The starting design is an antibody Fv, modelled against a resuscitation-promoting factor core lysozyme-like domain-containing protein from Actinomycetota. None of these binders was made or tested, so structures and binding effects alike are predictions.

Target sequence: MPPGWQPLGGTFACIRQMESSDNYSEPGGGAYQFLDSTWHSLGQPGTASDAPPWVQDAMAVELQQRSGWSQWTTAPLCGR

Starting design: VH: QVQLQQSGDDLVKPGASVKLSCKASGYTFTEYSIDWIKQRPGQGLEWIGRIYPYFGLVYYNEIFKGKATLTVDISSSTAYIQLSSLSSEDSAVYFCARMRTGSNALAYWGQGTSVTVSS VL: DIQMTQSPASLSASVGETVTITCRTSGDDGNGLAWYQQKQGKSPQLLVYNANKLADGVPSRFSGSGSVTQYTLKISSLQPEDFGNYYCQHDYKAITTFGGGTKVEIK

The predicted pose of the binder on its target:
Amino acid sequence: MPPGWQPLGGTFACIRQMESSDNYSEPGGGAYQFLDSTWHSLGQPGTASDAPPWVQDAMAVELQQRSGWSQWTTAPLCGR
Amino acid sequence: QVQLQQSGDDLVKPGASVKLSCKASGYTFTEYSIDWIKQRPGQGLEWIGRIYPYFGLVYYNEIFKGKATLTVDISSSTAYIQLSSLSSEDSAVYFCARMRTGSNALAYWGQGTSVTVSS
Amino acid sequence: DIQMTQSPASLSASVGETVTITCRTSGDDGNGLAWYQQKQGKSPQLLVYNANKLADGVPSRFSGSGSVTQYTLKISSLQPEDFGNYYCQHDYKAITTFGGGTKVEIK
Repeated sequence: MPPGWQPLGGTFACIRQMESSDNYSEPGGGAYQFLDSTWHSLGQPGTASDAPPWVQDAMAVELQQRSGWSQWTTAPLCGR
Repeated sequence: QVQLQQSGDDLVKPGASVKLSCKASGYTFTEYSIDWIKQRPGQGLEWIGRIYPYFGLVYYNEIFKGKATLTVDISSSTAYIQLSSLSSEDSAVYFCARMRTGSNALAYWGQGTSVTVSS
Repeated sequence: DIQMTQSPASLSASVGETVTITCRTSGDDGNGLAWYQQKQGKSPQLLVYNANKLADGVPSRFSGSGSVTQYTLKISSLQPEDFGNYYCQHDYKAITTFGGGTKVEIK
């Protein structure tokens, strides 16, 4: 775990709320509701809900950077 | 405007370590990963690894595990690569680079740092 | 393990000619292949991303095409400033690989 890590704020926090009620253990893709295929394309094994919260946050940042906010159909509800 | 400014060239002895820096500006440092790439004289590009500054998550090319260590200092918006147990094989130019928004392609490159390992 | 085969390793052409460079991957990875130009003593510069999209400021004589396991960079109407090395790059499951490079010499 990175020293001083805290859950991402802003748009990412809103997406977690809309996707999973801010639950990193939410079945079917964790806090951000990653599809397993998307999760694997980001270099991560298994399913997102089994990864530590800080890994789920890291992969959300990476997915947004690579593919944009359209990866979450909930993003318009978060001002995106 | 995105800029990656790398540290100056180094001449080092075999067996020593060296730490190279890449100072980022013109964007929010924690929002993008930094890649490191090696190029030996007259040779092609060889990917070393990628670091995500906010999280410290690192992906390594397997052949660089044990050789390279990627770190960041968020407060100075600076990425680092440390190369250990230097040998002539490590003499190369080392680049840092950042991805283009919306792609995994490397749109922004530092100027490169030349490391020369002398006997 | 994804292997990249870039060909040819070198080529010579006259100004005004059209040249092509090919990059093949060893497995199915889909989209995301990029092309770079590197002039001697300089950093690489992105030419094409996502297989067929020109990076900002790149002349329209450059174009990328291809998908799945075969990709092509085309330089139409070769100019003297196009001399240099060209590399393909792709990313598979967070691991980046560069092709072996193509040296383009202008006659």

Binder residues carry H: for the heavy chain or L: for the light chain, and numbered residues without a prefix belong to the target. Numbering is sequential along each chain.

The heavy chain supplies most of the interface. In CDR-H2, H:Phe55 nestles among Trp5, Leu8, Trp54, Asp57, Ala58 and Val61, with H:Leu57 also against Trp54, while H:Tyr59 hydrogen-bonds to Gln44 and the backbone of Leu42. CDR-H3 uses its backbone to hold two helical residues, Gln65 and Arg66. Arg66 also forms a salt bridge with L:Asp91 and lies near the positive charge of H:Arg50. This design is the first baseline, and a mutant replaces the baseline only when it is predicted to bind better.

## Mutant 1: H:Arg100 and H:Ser103

This mutant puts histidine in place of H:Arg100 and glycine in place of H:Ser103. Both original CDR-H3 residues hydrogen-bond to Gln65 through their backbones, and the serine also bonds to the backbone of Arg66.

The pair is a large predicted loss for binding, and no reliable bound arrangement emerges. Glycine may make the loop too flexible, but the two effects cannot be separated.

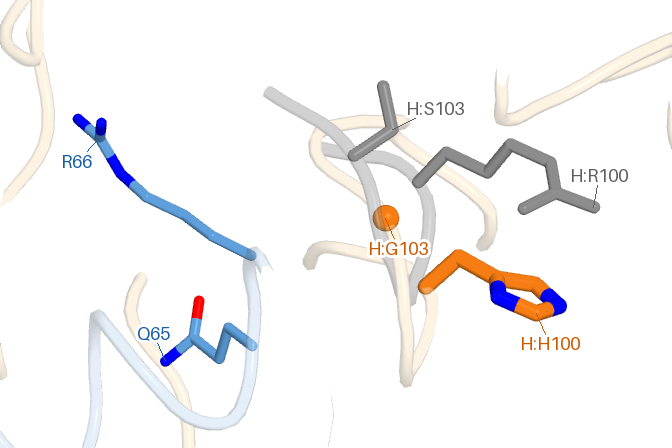
Histidine in place of H:Arg100 and glycine in place of H:Ser103, with old side chains gray, new ones orange, and the target's Gln65 and Arg66 blue. In every panel, a dashed line is a polar contact in that particular model; the description keeps to bonds found in a majority of the models.

## Mutant 2: H:Phe55 and H:Asn104

Tyrosine goes in place of H:Phe55, in the patch around Trp54, and histidine in place of H:Asn104, a CDR-H3 residue that grazes Arg66.

There is reason to expect much weaker binding. The Fv finds no convincing position on the target. Burying a hydroxyl in a mostly nonpolar patch could be costly, though the histidine may also be responsible.

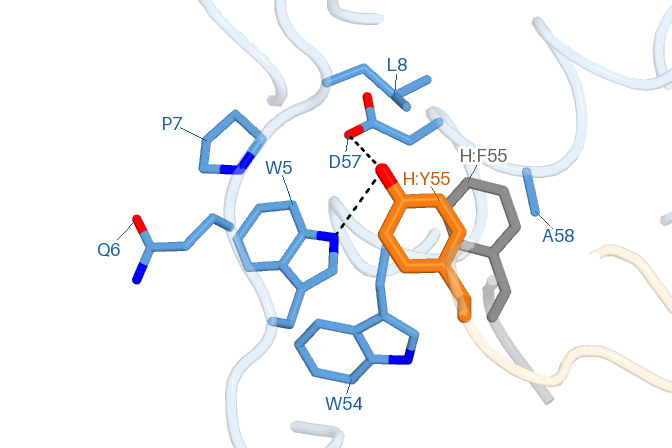
Tyrosine in place of H:Phe55, with target residues including Trp5, Leu8 and Trp54.

## Mutant 3: H:Tyr32 and L:Ala94

Here valine goes in place of both H:Tyr32, which rests against Gln65 from CDR-H1, and L:Ala94, which brushes Ser41, Leu42, Gly43 and Arg66 from CDR-L3.

Checked in silico, this looks like a wash, and the baseline stays. H:Val32 still meets Gln65 and L:Val94 leans on Leu42, while H:Tyr59 trades its hydrogen bonds to Leu42 and Gln44 for a bond to Glu62. Gains and losses may cancel.

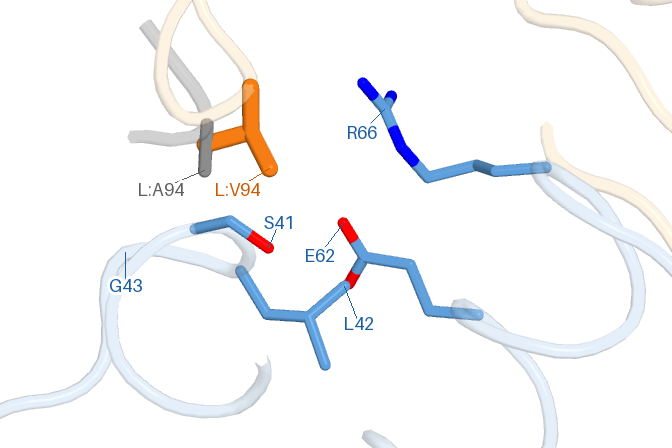
Valine in place of L:Ala94, near Ser41, Leu42, Gly43, Glu62 and Arg66.

## Mutant 4: H:Ser103

Arginine in place of H:Ser103 adds a long, charged side chain where the backbone grips Gln65 and Arg66.

In terms of predicted binding, this is a big step backward from the baseline. The complex no longer takes a dependable shape, perhaps because arginine crowds the loop or repels Arg66.

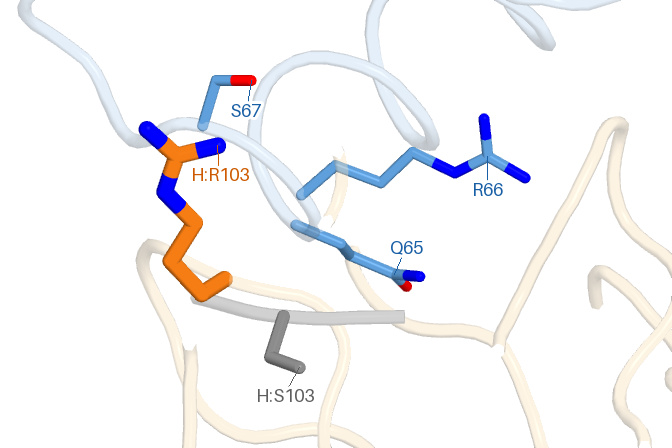
Arginine in place of H:Ser103, beside Gln65, Arg66 and Ser67.

## Mutant 5: L:Asp91

Glycine in place of L:Asp91 removes the CDR-L3 carboxylate that pairs with Arg66.

The substitution is a heavy loss for computed binding, leaving the Fv's placement uncertain. The salt bridge is probably an anchor, especially with H:Arg50 adding positive charge nearby.

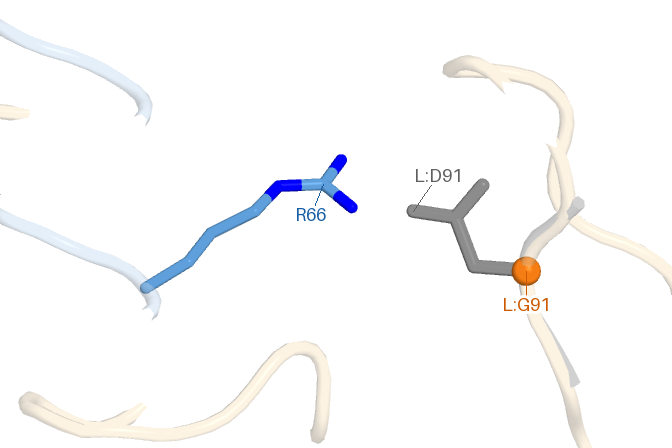
Glycine in place of L:Asp91, overlaid on the earlier design's pose beside Arg66.

## Mutant 6: L:Asp91

Glutamate in place of L:Asp91 lengthens the acidic partner of Arg66 by one carbon.

There is reason to expect that this makes binding stronger. The salt bridge persists, and the extra reach may let the charges meet more comfortably. L:Glu91 joins the baseline.

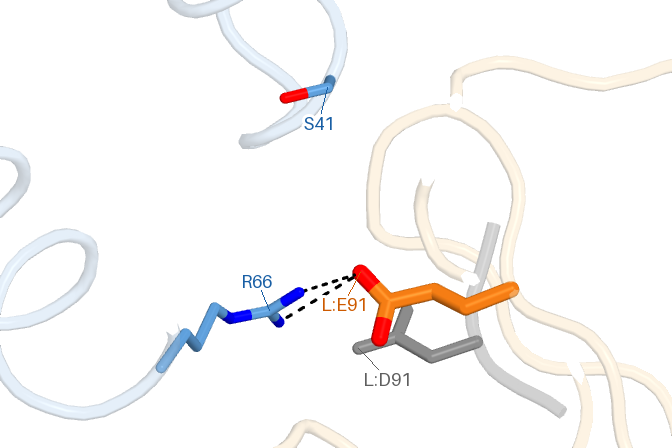
Glutamate in place of L:Asp91, with Ser41 and Arg66.

## Mutant 7: H:Met99

Isoleucine goes in place of H:Met99, a CDR-H3 residue that lies against Arg66 in the current baseline.

In silico, this looks like a downgrade. Isoleucine keeps that contact and H:Tyr32 gains a hydrogen bond to Gln65, but the backbones of H:Arg100 and H:Ser103 lose theirs to Gln65. In these surroundings, the branched side chain may shift the loop without enough compensation.

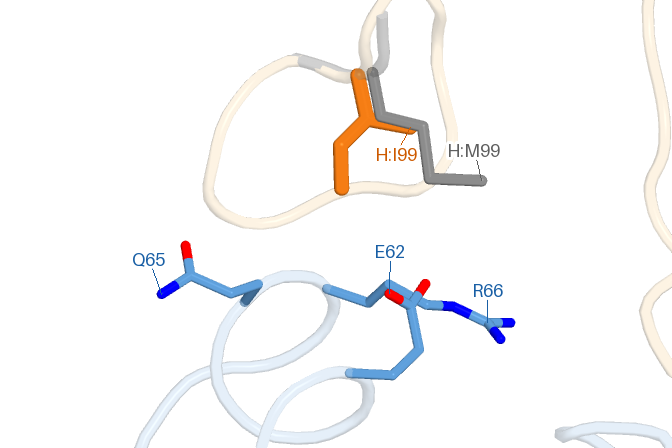
Isoleucine in place of H:Met99, near Glu62, Gln65 and Arg66.

## Mutant 8: L:Ala94

Next comes methionine in place of L:Ala94, whose backbone now hydrogen-bonds to that of Ser41.

For modelled binding, this is a long step back from the baseline. Methionine reaches Leu42, Glu62 and Arg66, but the Ser41 bond disappears, H:Phe55 leaves Trp5 and H:Tyr59 leaves Gly43. Valine was tolerated in an earlier pairing, so the longer side chain may be wedging the partners out of alignment.

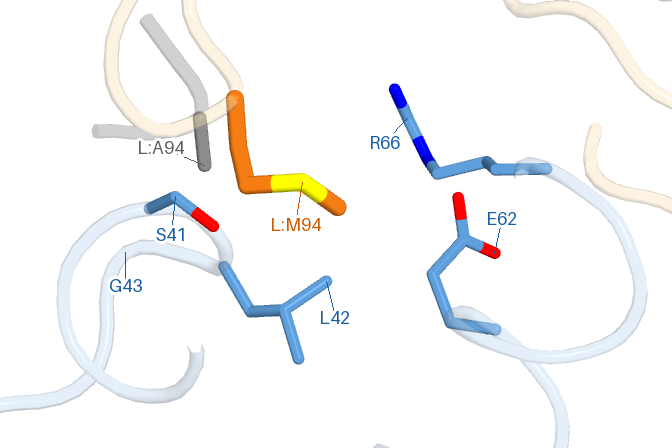
Methionine in place of L:Ala94, among Ser41, Leu42, Gly43, Glu62 and Arg66.

## Mutant 9: H:Ser103

Lysine in place of H:Ser103 revisits the backbone partner of Gln65 and Arg66.

It is a major predicted loss for binding, with no trustworthy bound structure. The resemblance to arginine suggests that long, positive side chains fit poorly beside Arg66.

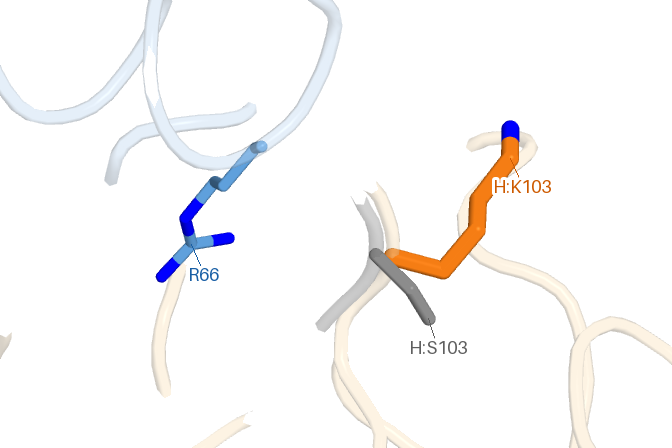
Lysine in place of H:Ser103, next to Arg66.

## Mutant 10: L:Lys93

Glutamate in place of L:Lys93 reverses a CDR-L3 charge that only skims His40, Ser41 and Gly43.

Binding can be expected to become much weaker. Glutamate makes the same faint contacts, so these do not explain the result.

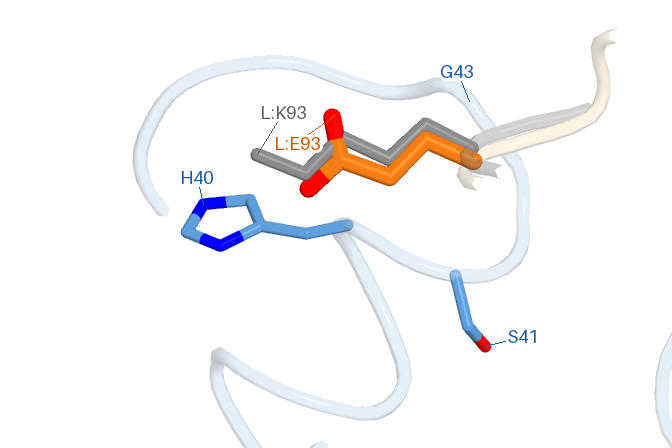
Glutamate in place of L:Lys93, near His40, Ser41 and Gly43.

## Mutant 11: H:Asn104

Glutamate in place of H:Asn104 puts an acid at a position in light contact with Arg66.

Checked computationally, it looks like a downgrade, even though H:Tyr59 gains contact with Leu42. Glutamate stays at the fringe of Arg66 without forming a salt bridge, so it may pay for shedding water and get little back.

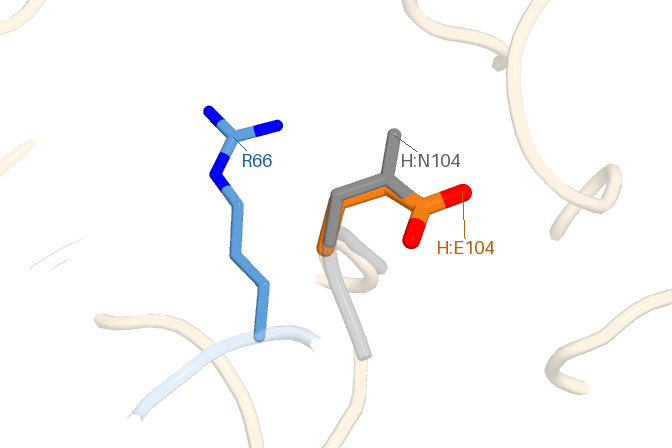
Glutamate in place of H:Asn104, beside Arg66.

## Mutant 12: H:Tyr52 and H:Met99

This mutant combines leucine in place of H:Tyr52, which lies against Glu62 from CDR-H2, with isoleucine in place of H:Met99, against Arg66.

In terms of predicted binding, the pair improves on the baseline, and both are carried forward. Leucine keeps the Glu62 contact, and isoleucine touches both Gln65 and Arg66. The H:Arg100 and H:Ser103 bonds to Gln65 are lost again, but now H:Ser33 and H:Asn104 hydrogen-bond to Arg66. Since isoleucine alone was unfavorable, leucine makes the difference in this combination, possibly by leaving room for the loops to close around Arg66.

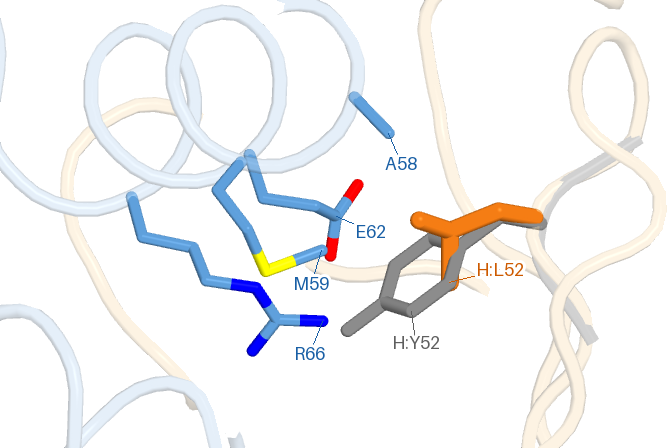
Leucine in place of H:Tyr52, with Ala58, Met59, Glu62 and Arg66.

## Mutant 13: H:Leu52 and H:Gly102

Isoleucine goes in place of H:Leu52, beside Glu62, and alanine in place of H:Gly102, which bonds backbone to backbone with Gln65.

Together they are a loss for modelled binding. Both positions keep their contacts, but H:Ser33 loses its bond to Arg66 and H:Ile99 parts from Gln65. Either the altered branching or the added methyl group could disturb the fit.

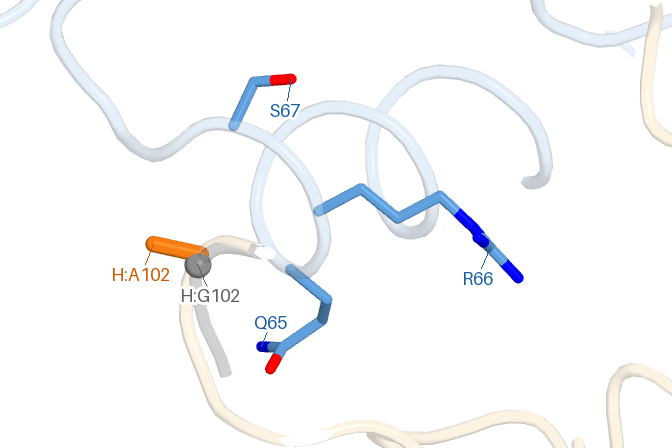
Alanine in place of H:Gly102, near Gln65, Arg66 and Ser67.

## Mutant 14: H:Tyr54 and H:Ser103

Isoleucine in place of H:Tyr54, a CDR-H2 residue resting on Trp5, accompanies arginine in place of H:Ser103, the backbone partner of Arg66.

There is reason to expect far weaker binding. Arginine preserves the backbone bond, but isoleucine merely brushes Leu8. H:Ser33 switches from Arg66 to Gln65, H:Leu52 picks up Ala58, and H:Phe55 loses Trp54 and Val61. The interface appears to slide. Arginine is a suspect given its earlier showing, though isoleucine may contribute.

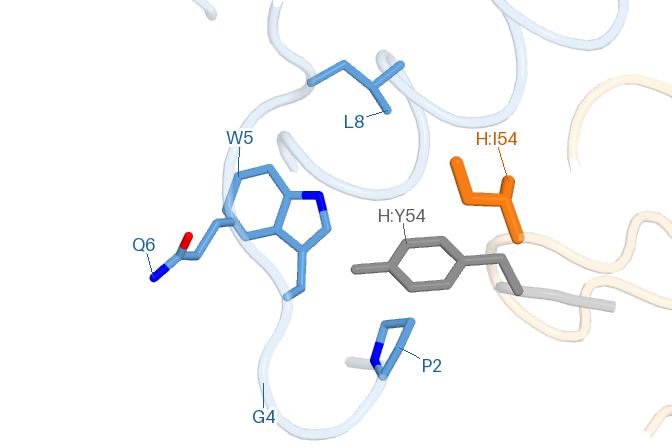
Isoleucine in place of H:Tyr54, with Pro2, Gly4, Trp5, Gln6 and Leu8.

## Mutant 15: H:Thr101 and L:Asp29

Leucine goes in place of H:Thr101, which just reaches Gln65 from CDR-H3, and phenylalanine in place of L:Asp29, which meets Ser41 from CDR-L1.

The in silico check suggests a wash, so neither is kept. Leucine settles against Gln65 while phenylalanine finds no lasting partner, plausibly an even trade.

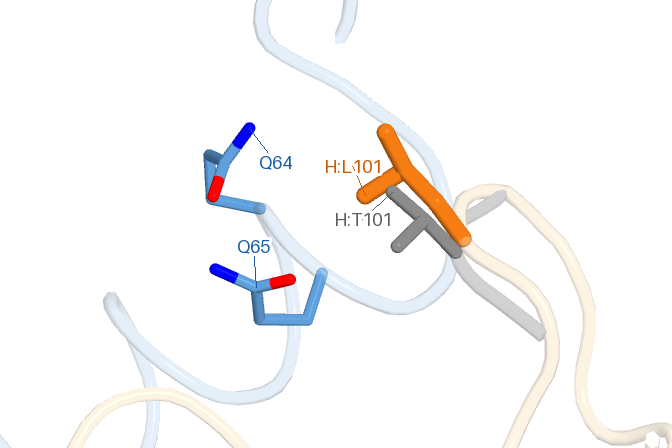
Leucine in place of H:Thr101, beside Gln64 and Gln65.

## Mutant 16: L:Lys93

Glutamate in place of L:Lys93 returns on the updated baseline, where the lysine still grazes His40, Ser41 and Gly43.

Predicted binding takes a step backward, again with unchanged contacts. Two unfavorable results on different baselines could reflect longer-range electrostatics or an effect on loop shape.

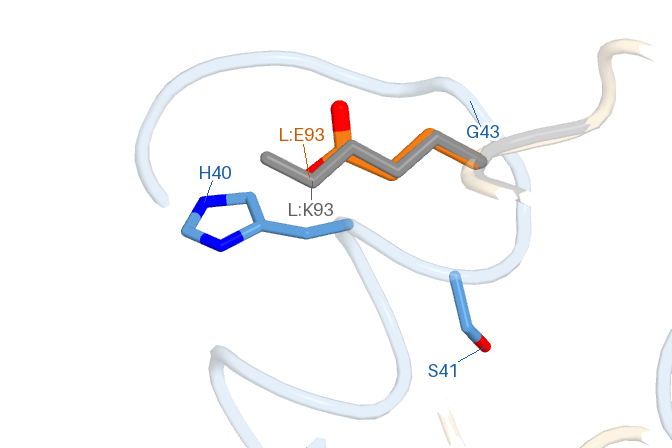
Glutamate in place of L:Lys93, alongside His40, Ser41 and Gly43.

## Mutant 17: H:Pro53

Threonine goes in place of H:Pro53, a CDR-H2 residue with no persistent contact with the target.

The substitution is a predicted gain for binding and enters the baseline. Threonine does not engage the target either, so contacts offer no explanation. Releasing proline's backbone constraint might help the loop present H:Leu52 and H:Phe55.

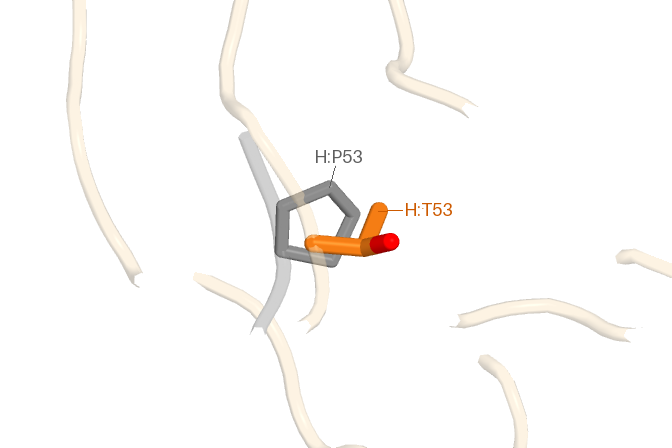
Threonine in place of H:Pro53, with no target residue close enough to show.

## Mutant 18: H:Arg50

Lysine goes in place of H:Arg50, a CDR-H2 residue that lies against Arg66 despite their like charges.

This is expected to weaken binding, and the baseline stands. Lysine keeps a positive charge near Arg66 but gives up the close contact, and H:Ser33 loses its bond to Arg66. Arginine's flat guanidinium group may offer a fit that lysine cannot copy.

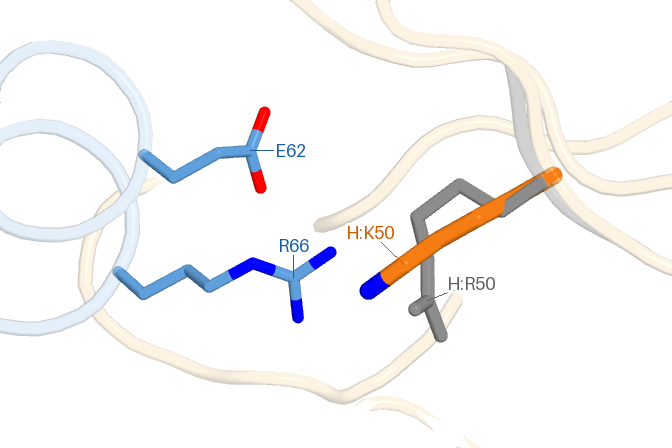
Lysine in place of H:Arg50, near Glu62 and Arg66.

## The resulting design

The best design is mutant 17, predicted to bind far better than the start. It carries leucine in place of H:Tyr52, threonine in place of H:Pro53, isoleucine in place of H:Met99 and glutamate in place of L:Asp91.

Final sequence: VH: QVQLQQSGDDLVKPGASVKLSCKASGYTFTEYSIDWIKQRPGQGLEWIGRILTYFGLVYYNEIFKGKATLTVDISSSTAYIQLSSLSSEDSAVYFCARIRTGSNALAYWGQGTSVTVSS VL: DIQMTQSPASLSASVGETVTITCRTSGDDGNGLAWYQQKQGKSPQLLVYNANKLADGVPSRFSGSGSVTQYTLKISSLQPEDFGNYYCQHEYKAITTFGGGTKVEIK

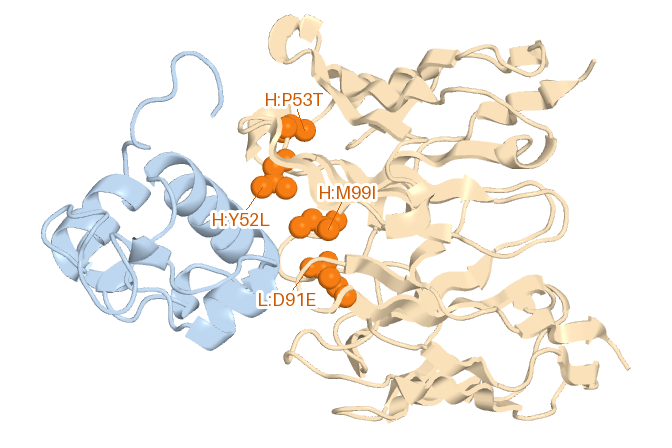
The whole final complex, with the target pale blue, the binder pale orange and side chains that differ from the start as orange spheres.

## What this target wants

The predictions favor a binder that surrounds Arg66. In the confidently modelled final interface, L:Glu91 supplies the salt bridge, with glutamate preferred to aspartate. The small polar residues H:Ser33 and H:Asn104 add hydrogen bonds, while H:Arg50 and H:Ile99 press close. Compact H:Gly102 and H:Ser103 pair with the backbones of Gln65 and Arg66, and H:Tyr32 also holds Gln65.

They also favor keeping nonpolar H:Phe55 and H:Leu57 on the Trp54 patch, with threonine at H:53. Leucine at H:52 and isoleucine at H:99 are best treated as a pair. Along Ser41 to Gln44, the favored design retains H:Tyr59, L:Asp29 and a small residue at L:94.

The computed results argue against removing the acid at L:91, long positive side chains at H:103, methionine at L:94, lysine at H:50, and glutamate at L:93 or H:104. Around Arg66, a charge appears to help only when its side chain also has the shape and position to fit.